# Designing a minibinder against a YlbF family regulator

How does a small protein cover a surface that is both oily and charged? The target, a YlbF family regulator from the Terrabacteria group, presents helices on which leucines, isoleucines and tyrosines lie among acidic and basic side chains. Burying nonpolar groups is generally favorable, but taking water away from a charge has a cost, and a binder must balance the two.

Target sequence: MNNKEKLLTDIKNDESVKRCHELERMIDENKEIKSLLNKKKHISKEMVAARHIGLTNTYNDYKRQYDEIDKEIAKYPFVNEYLELLDYLYNDLEIMTDYITSKINKELEN

Starting binder, 74 residues: SRLKKLVEAFKKFYERFEKALKEEAAADLPPDDDGSAPAERLIDMVEELIKKMGLPDAVEDVMLDLLEILRAAL

Predicted structure:
């Protein structure tokens, strides 16, 4: 069994990856939750933009809306579990991303 | 504790990913007259591997977005 097949098998059997897929399915089946997550994502982008250009009142208004959405999301503990698992996986994703970028850049130098 | 074990497992996925990519690149990056084929072929290999890995959708999307940025830079 080559390293590619070992990798795919390890990911398929990983309990945290399995749990993330289960949670994604549950979220995809609930339109109210998807709407809340989409609104949170949109507001987060608007908050970043408002902070960059110094629109303090706009930022504070979006921050209030963001906090209200978090209260609604808190009614679904499994959504917070999913977000925590993703945050945890993202901590190591940077290493993988850096490796891919470095390898591709090395090929471009030649 | 469970979170720490997850980090250790994900680091192991990265190490296996690196080895798998090295094996495919060694077998399948022939010299080419136009000079750009190795970089484009490497991006294609990475994309195919990412799509098969079965990572969470949000993680897969970020990695595929990175590859499209790199492809556009060619």
């Amino acid at each position: 069994m080559n390293n590619k097949e070992k990798l795919l098998t390890d990911i398929k059997n990983d309990e945290s990856v399995k749990r993330c897929h289960e949670l994604e399915r549950m979220i995809d089946e609930n339109k109210e939750i998807k709407s809340l997550l989409n609104k949170k994502k949109h507001i987060s982008k608007e908050m970043v933009a408002a902070r960059h250009i110094g629109l303090t009142n706009t930022y504070n208004d979006y921050k209030r809306q963001y906090d209200e959405i978090d209260k609604e999301i808190a009614k679904y503990p499994f959504v917070n579990e999913y977000l925590e698992l993703l945050d945890y996986l993202y901590n190591d994703l940077e290493i993988m991303t850096d490796y891919i970028t470095s390898k591709i850049n090395k090929e471009l130098e030649n | 504790s469970r979170l720490k074990k997850l980090v250790e497992a994900f680091k192991k996925f990265y190490e296996r990913f690196e080895k798998a990519l090295k094996e495919e690149a060694a077998a399948d990056l022939p010299p080419d007259d136009d000079g750009s084929a190795p970089a484009e072929r490497l991006i294609d290999m990475v994309e195919e591997l990412i799509k098969k890995m079965g990572l969470p959708d949000a993680v897969e999307d970020v990695m595929l977005d990175l590859l499209e940025i790199l492809r556009a830079a060619l």

All structures here are modelled, so every effect on binding is a prediction rather than a measurement. Each design is compared with the baseline, the best design so far, and mutations are always in the binder.

## 1. Leu3 to Met, Ala58 to Met, Leu70 to Ile

Changing Leu3 to Met, Ala58 to Met and Leu70 to Ile is predicted to diminish binding. Position 3 lies in helix 1 and the others in helix 3, and all remain nonpolar. Neither binder is placed reliably on the target, so contacts cannot explain the difference. The starting design remains the baseline.

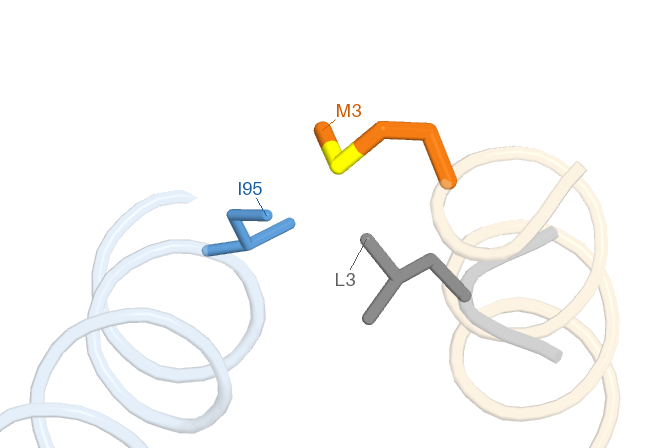
Leu3 to Met near target Ile95, with the old binder overlaid on the new pose; old side chains are gray, new ones orange and target residues blue. Only one of the repeated predictions is pictured each time, with dashes for its possible hydrogen bonds; the text follows the consensus of the predictions, so the two can differ.

## 2. Lys22 to Ile

Lys22 to Ile is disfavored by the calculation. Helix 1 trades a flexible, charged side chain for a branched, oily one. With no dependable model of either complex, the cause is unclear, and the mutation is dropped.

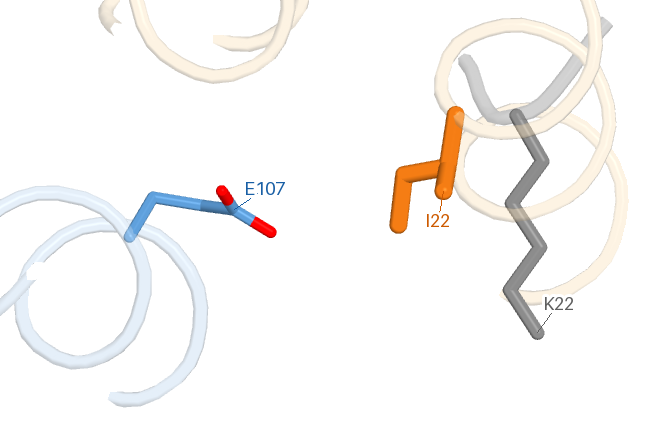
Lys22 to Ile near target Glu107, with the old binder overlaid on the new pose.

## 3. Gly35 to Pro, Pro38 to Ser, Val59 to His

With Gly35 to Pro, Pro38 to Ser and Val59 to His, the modelled interface improves, and the binder now takes a well-defined position. In helix 2, Pro35 rests against target Leu108 and Asn110, while Ser38 grazes target Glu107. In helix 3, His59 lies against target Leu86, Leu89 and Leu93 and hydrogen-bonds to the Leu86 backbone.

Histidine plausibly suits this spot because its ring offers both a flat packing face and polar nitrogens. Moving a proline earlier may also help helix 2, since helices tolerate proline best near their start. No mutation can be credited alone, and all three enter the new baseline.

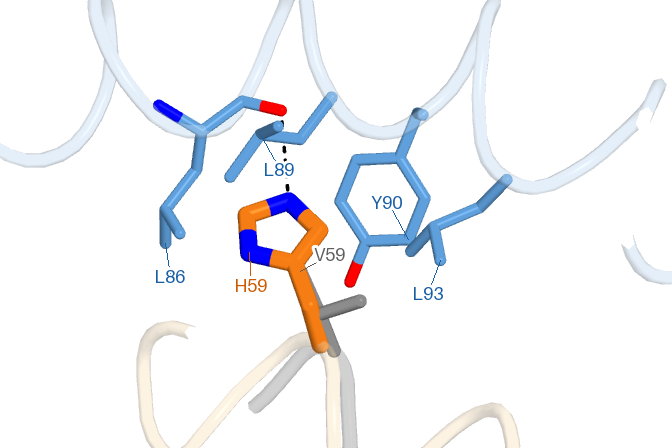
Val59 to His with target Leu86, Leu89, Tyr90 and Leu93.

## 4. Glu18 to Phe, Ala39 to Glu, Ala58 to Val

Glu18 to Phe, Ala39 to Glu and Ala58 to Val send computed binding sharply down, and the binder's placement becomes uncertain. In the baseline, Glu18 of helix 1 meets target Tyr99, and Ala39 of helix 2 meets target Leu108. Ala58 touches target Leu86 and hydrogen-bonds through its backbone to target Glu24. A charge beside leucine, or extra bulk where alanine fits, could be responsible. None of the three is kept.

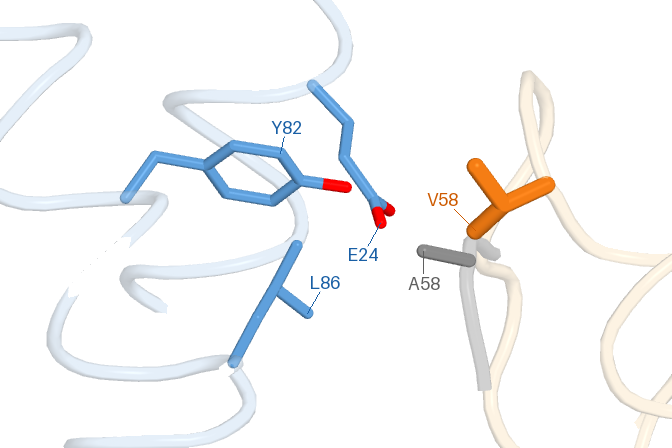
Ala58 to Val, overlaid on the baseline pose, with target Glu24, Tyr82 and Leu86.

## 5. Glu18 to Lys, Glu23 to Tyr, Val46 to Glu

Together, Glu18 to Lys, Glu23 to Tyr and Val46 to Glu are strongly disfavored, leaving no trustworthy complex. The first reverses a charge beside target Tyr99, and the second enlarges a helix 1 residue that only brushes target Asn3. The third puts a carboxylate where helix 2 contacts target Ile100. Burying that charge is a likely cost, though it is not tested separately.

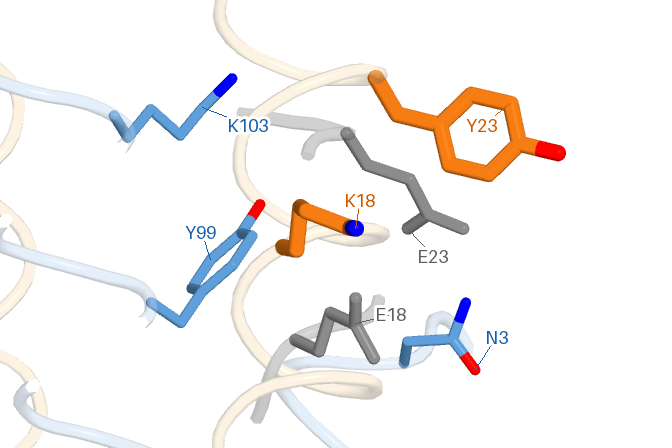
Glu18 to Lys and Glu23 to Tyr, overlaid on the baseline pose, with target Asn3, Tyr99 and Lys103.

## 6. Pro56 to Met

Pro56 to Met is predicted to diminish binding greatly. Pro56 sits in the loop before helix 3, nestled against target Val17, Cys20, Leu86 and Leu89, whereas the mutant has no reliable placement. Methionine is also nonpolar, which suggests that proline's compact shape or backbone restraint is what matters.

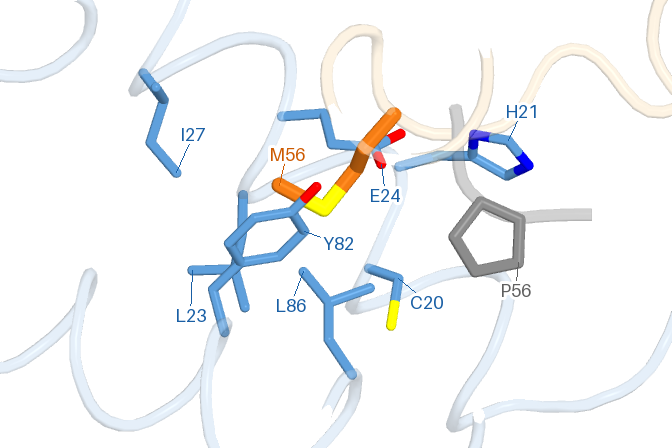
Pro56 to Met, overlaid on the baseline pose, with target residues including Cys20, His21, Tyr82 and Leu86.

## 7. Leu55 to Ala

On changing Leu55 to Ala, the modelled interface deteriorates severely and the binding orientation is no longer clear. In the baseline, this loop leucine reaches target Ile11. Alanine's methyl group is probably too short to preserve that hydrophobic contact, and leucine stays.

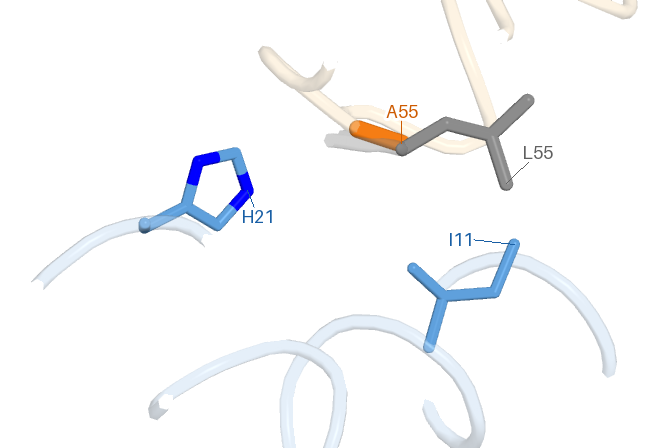
Leu55 to Ala, overlaid on the baseline pose, with target Ile11 and His21.

## 8. Leu21 to Arg

With Leu21 to Arg, computed binding goes down and the model no longer settles on a complex. Leu21, in helix 1, leans on target Tyr99. Arginine may pack less well there, and its charge could be repelled by target Lys103. The baseline is unchanged.

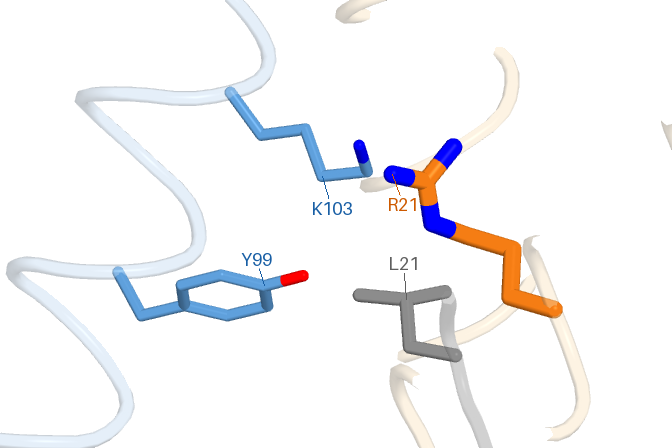
Leu21 to Arg, overlaid on the baseline pose, with target Tyr99 and Lys103.

## 9. Phe13 to Arg

Phe13 to Arg is predicted to boost binding. The helix 1 phenylalanine touches target Ile11 and Asp14 but cannot balance the aspartate's charge. Arginine keeps the Ile11 contact and forms salt bridges with target Asp10, Asp14 and Asp92. Nearby, binder Phe10 gains contact with target Tyr88.

Arginine seems well matched to this mixed patch, with a hydrocarbon stem for packing and a positive tip for the acidic cluster. Arg13 joins the baseline.

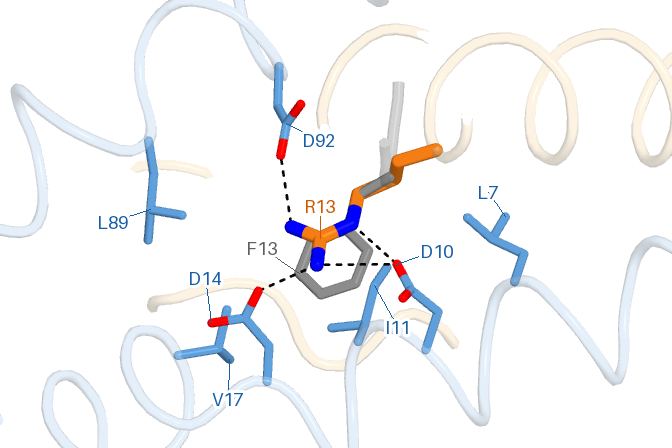
Phe13 to Arg with target residues including Asp10, Ile11, Asp14 and Asp92.

## 10. Arg16 to Leu, Leu49 to Ile, Asp57 to Arg

Arg16 to Leu, Leu49 to Ile and Asp57 to Arg leave computed binding about the same. In helix 1, Leu16 still contacts target Lys6 and Leu7 but forfeits the salt bridge to target Asp10. In helix 2, position 49 exchanges packing against target Lys4 for a glancing contact with Leu7.

In helix 3, Asp57 lies near the like charges of target Glu24 and Asp28. Arg57 instead pairs with Asp28 and retains the backbone hydrogen bond to Glu24. Binder Met63 also gains contact with target Thr97. Gains and losses may cancel, and the mutations are not carried forward.

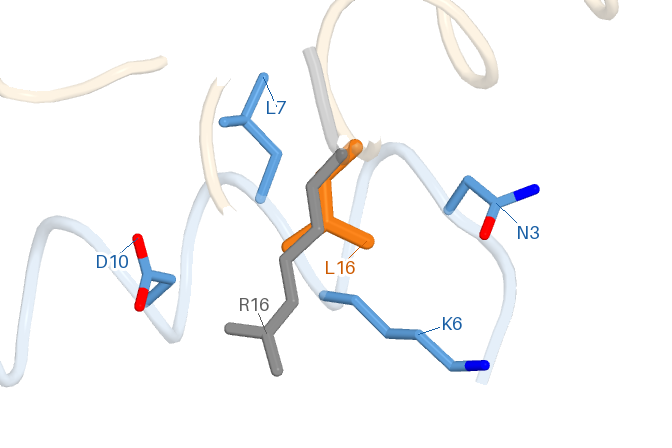
Arg16 to Leu with target Asn3, Lys6, Leu7 and Asp10.

## 11. Tyr14 to Phe

Tyr14 to Phe is heavily disfavored by the calculation, which can no longer position the binder with confidence. Tyr14, in helix 1, lies against target Ile95 and Tyr99. Only a hydroxyl is removed, and it has no modelled hydrogen bond to the target, so the contacts do not explain so large a loss.

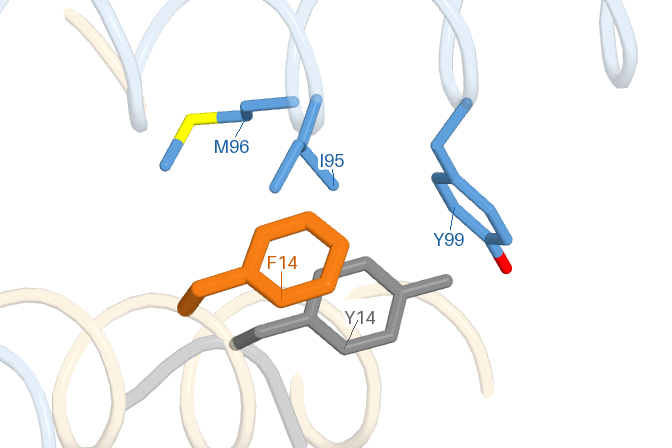
Tyr14 to Phe with target Ile95, Met96 and Tyr99.

## 12. Pro56 to Met

Pro56 to Met, now made in the baseline containing Arg13, again drives computed binding far down. Proline here contacts target Val17, Cys20 and Leu86, and the mutant has no dependable orientation. The salt bridges added on helix 1 apparently cannot compensate for disturbing this loop.

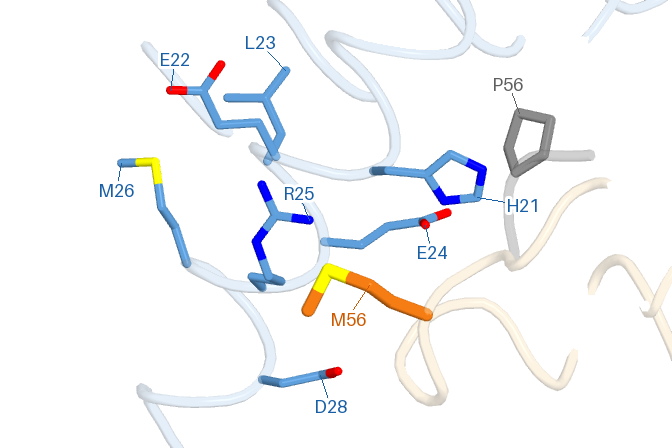
Pro56 to Met, overlaid on the baseline pose, with target residues including His21, Glu24 and Asp28.

## 13. Leu42 to Val

Leu42 to Val has little effect on predicted binding. Either side chain reaches from helix 2 to target Lys103, Ile104 and Glu107. Binder Ser38 gains a hydrogen bond to Glu107, while binder Ala20 loses contact with target Asn3. The position appears to tolerate a smaller nonpolar residue, but the baseline keeps leucine.

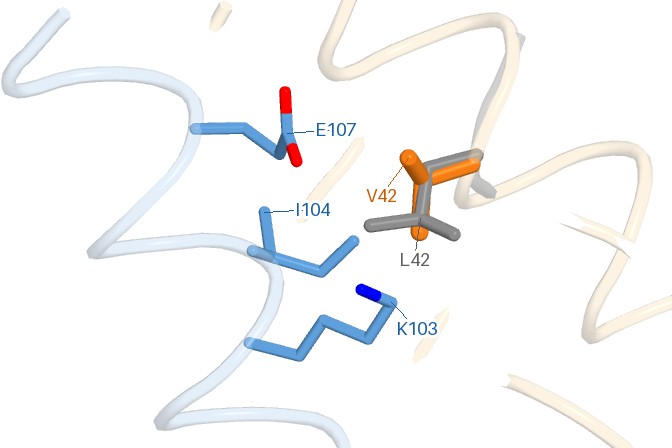
Leu42 to Val with target Lys103, Ile104 and Glu107.

## 14. Phe10 to Gln

With Phe10 to Gln, the modelled interface improves greatly. The helix 1 phenylalanine presses against target Tyr88, Asn91 and Asp92, which glutamine only skims. Elsewhere, binder Ser38 gains a hydrogen bond to target Glu107, and binder Leu55 reaches target Met96.

More contact at one position is therefore not always favored. Removing a bulky ring from beside polar groups may leave them better hydrated, or let the binder settle more comfortably. The Ser38 bond is unlikely to be the whole explanation, since it also appears in design 13 without a net gain. Gln10 enters the baseline.

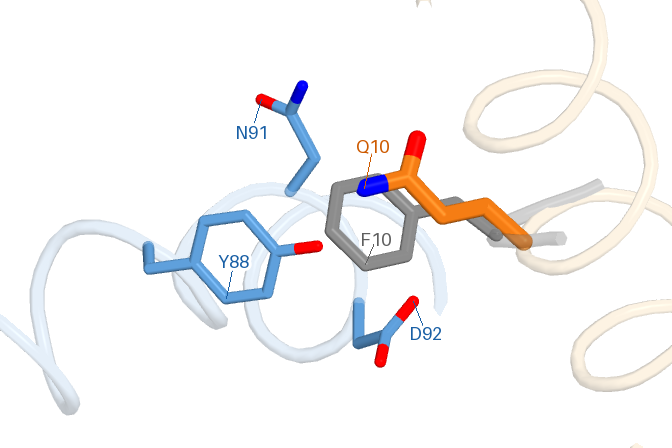
Phe10 to Gln with target Tyr88, Asn91 and Asp92.

## 15. Arg16 to His

Arg16 to His is predicted to diminish binding sharply and is discarded. Histidine still touches target Lys6 and Leu7, but a hydrogen bond replaces the salt bridge to target Asp10. Binder Arg13 also loses its bridge to Asp10, and binder Ser38 parts from target Glu107. New contacts from binder Leu49 and Met63 to target Leu7 and Met96, respectively, do not compensate.

Design 10 loses the Arg16 bridge without a net penalty, although its other mutations may mask one. The cost here may therefore reflect the wider rearrangement.

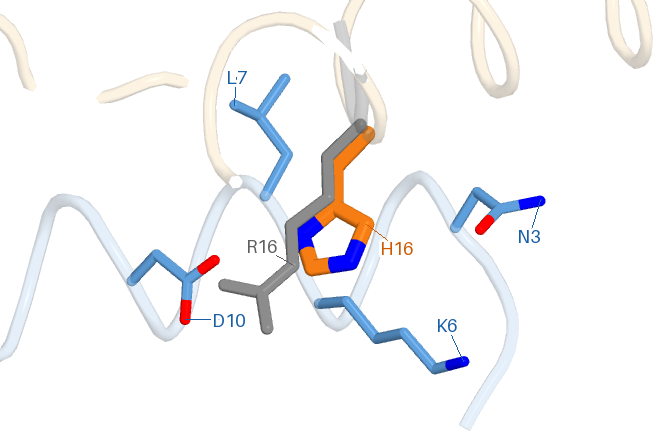
Arg16 to His with target Asn3, Lys6, Leu7 and Asp10.

## 16. Arg13 to Glu, Phe17 to Tyr, Lys19 to Arg

With Arg13 to Glu, Phe17 to Tyr and Lys19 to Arg, all in helix 1, the modelled interface deteriorates drastically and no reliable complex remains. Glu13 would face the target aspartates that Arg13 pairs with. Tyr17 would bring a hydroxyl among target Leu7, Met96, Tyr99 and Ile100, while Arg19 conserves the charge beside target Asn3. Repulsion at position 13 is a plausible cause, but the effects cannot be separated. The baseline stands.

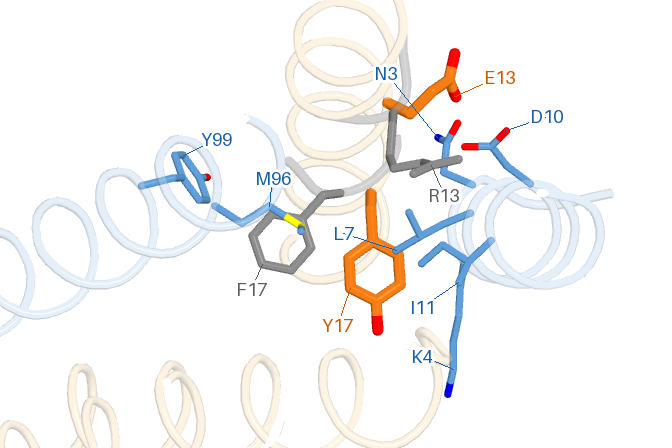
Phe17 to Tyr and Arg13 to Glu, overlaid on the baseline pose, with target residues including Leu7, Asp10, Met96 and Tyr99.

## What this target wants from a binder

The best design overall is design 14, predicted to bind far better than the start. It carries Phe10 to Gln, Phe13 to Arg, Gly35 to Pro, Pro38 to Ser and Val59 to His.

Final sequence: SRLKKLVEAQKKRYERFEKALKEEAAADLPPDDDPSASAERLIDMVEELIKKMGLPDAHEDVMLDLLEILRAAL

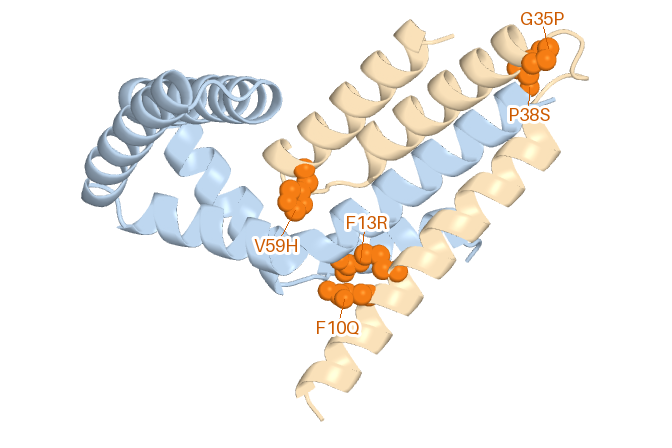
The final complex, with the target pale blue, the binder pale orange and side chains that differ from the start as orange spheres.

The predictions favor broad nonpolar packing combined with matched charges. On binder helix 1, they favor Arg13 and Arg16 facing the target's aspartates, Tyr14, Phe17 and Leu21 around target Tyr99, and polar glutamine over phenylalanine at position 10. In the loop, they favor the nonpolar reach of Leu55 and the compact ring of Pro56.

Binder Pro35, Ser38 and His59 are favored as a group, with the first two at the target's C-terminal end and the histidine against its leucine patch. Nonpolar binder residues 39, 42 and 46 cover the stretch from target Ile100 to Leu108, and position 42 accepts leucine or valine.

The calculations argue against shortening Leu55, or placing methionine at 56, phenylalanine at 14, histidine at 16 or arginine at 21. More tentatively, because the evidence comes from combined mutations, they disfavor acidic side chains at 13, 39 and 46, where the charge would face target aspartates or a hydrophobic surface.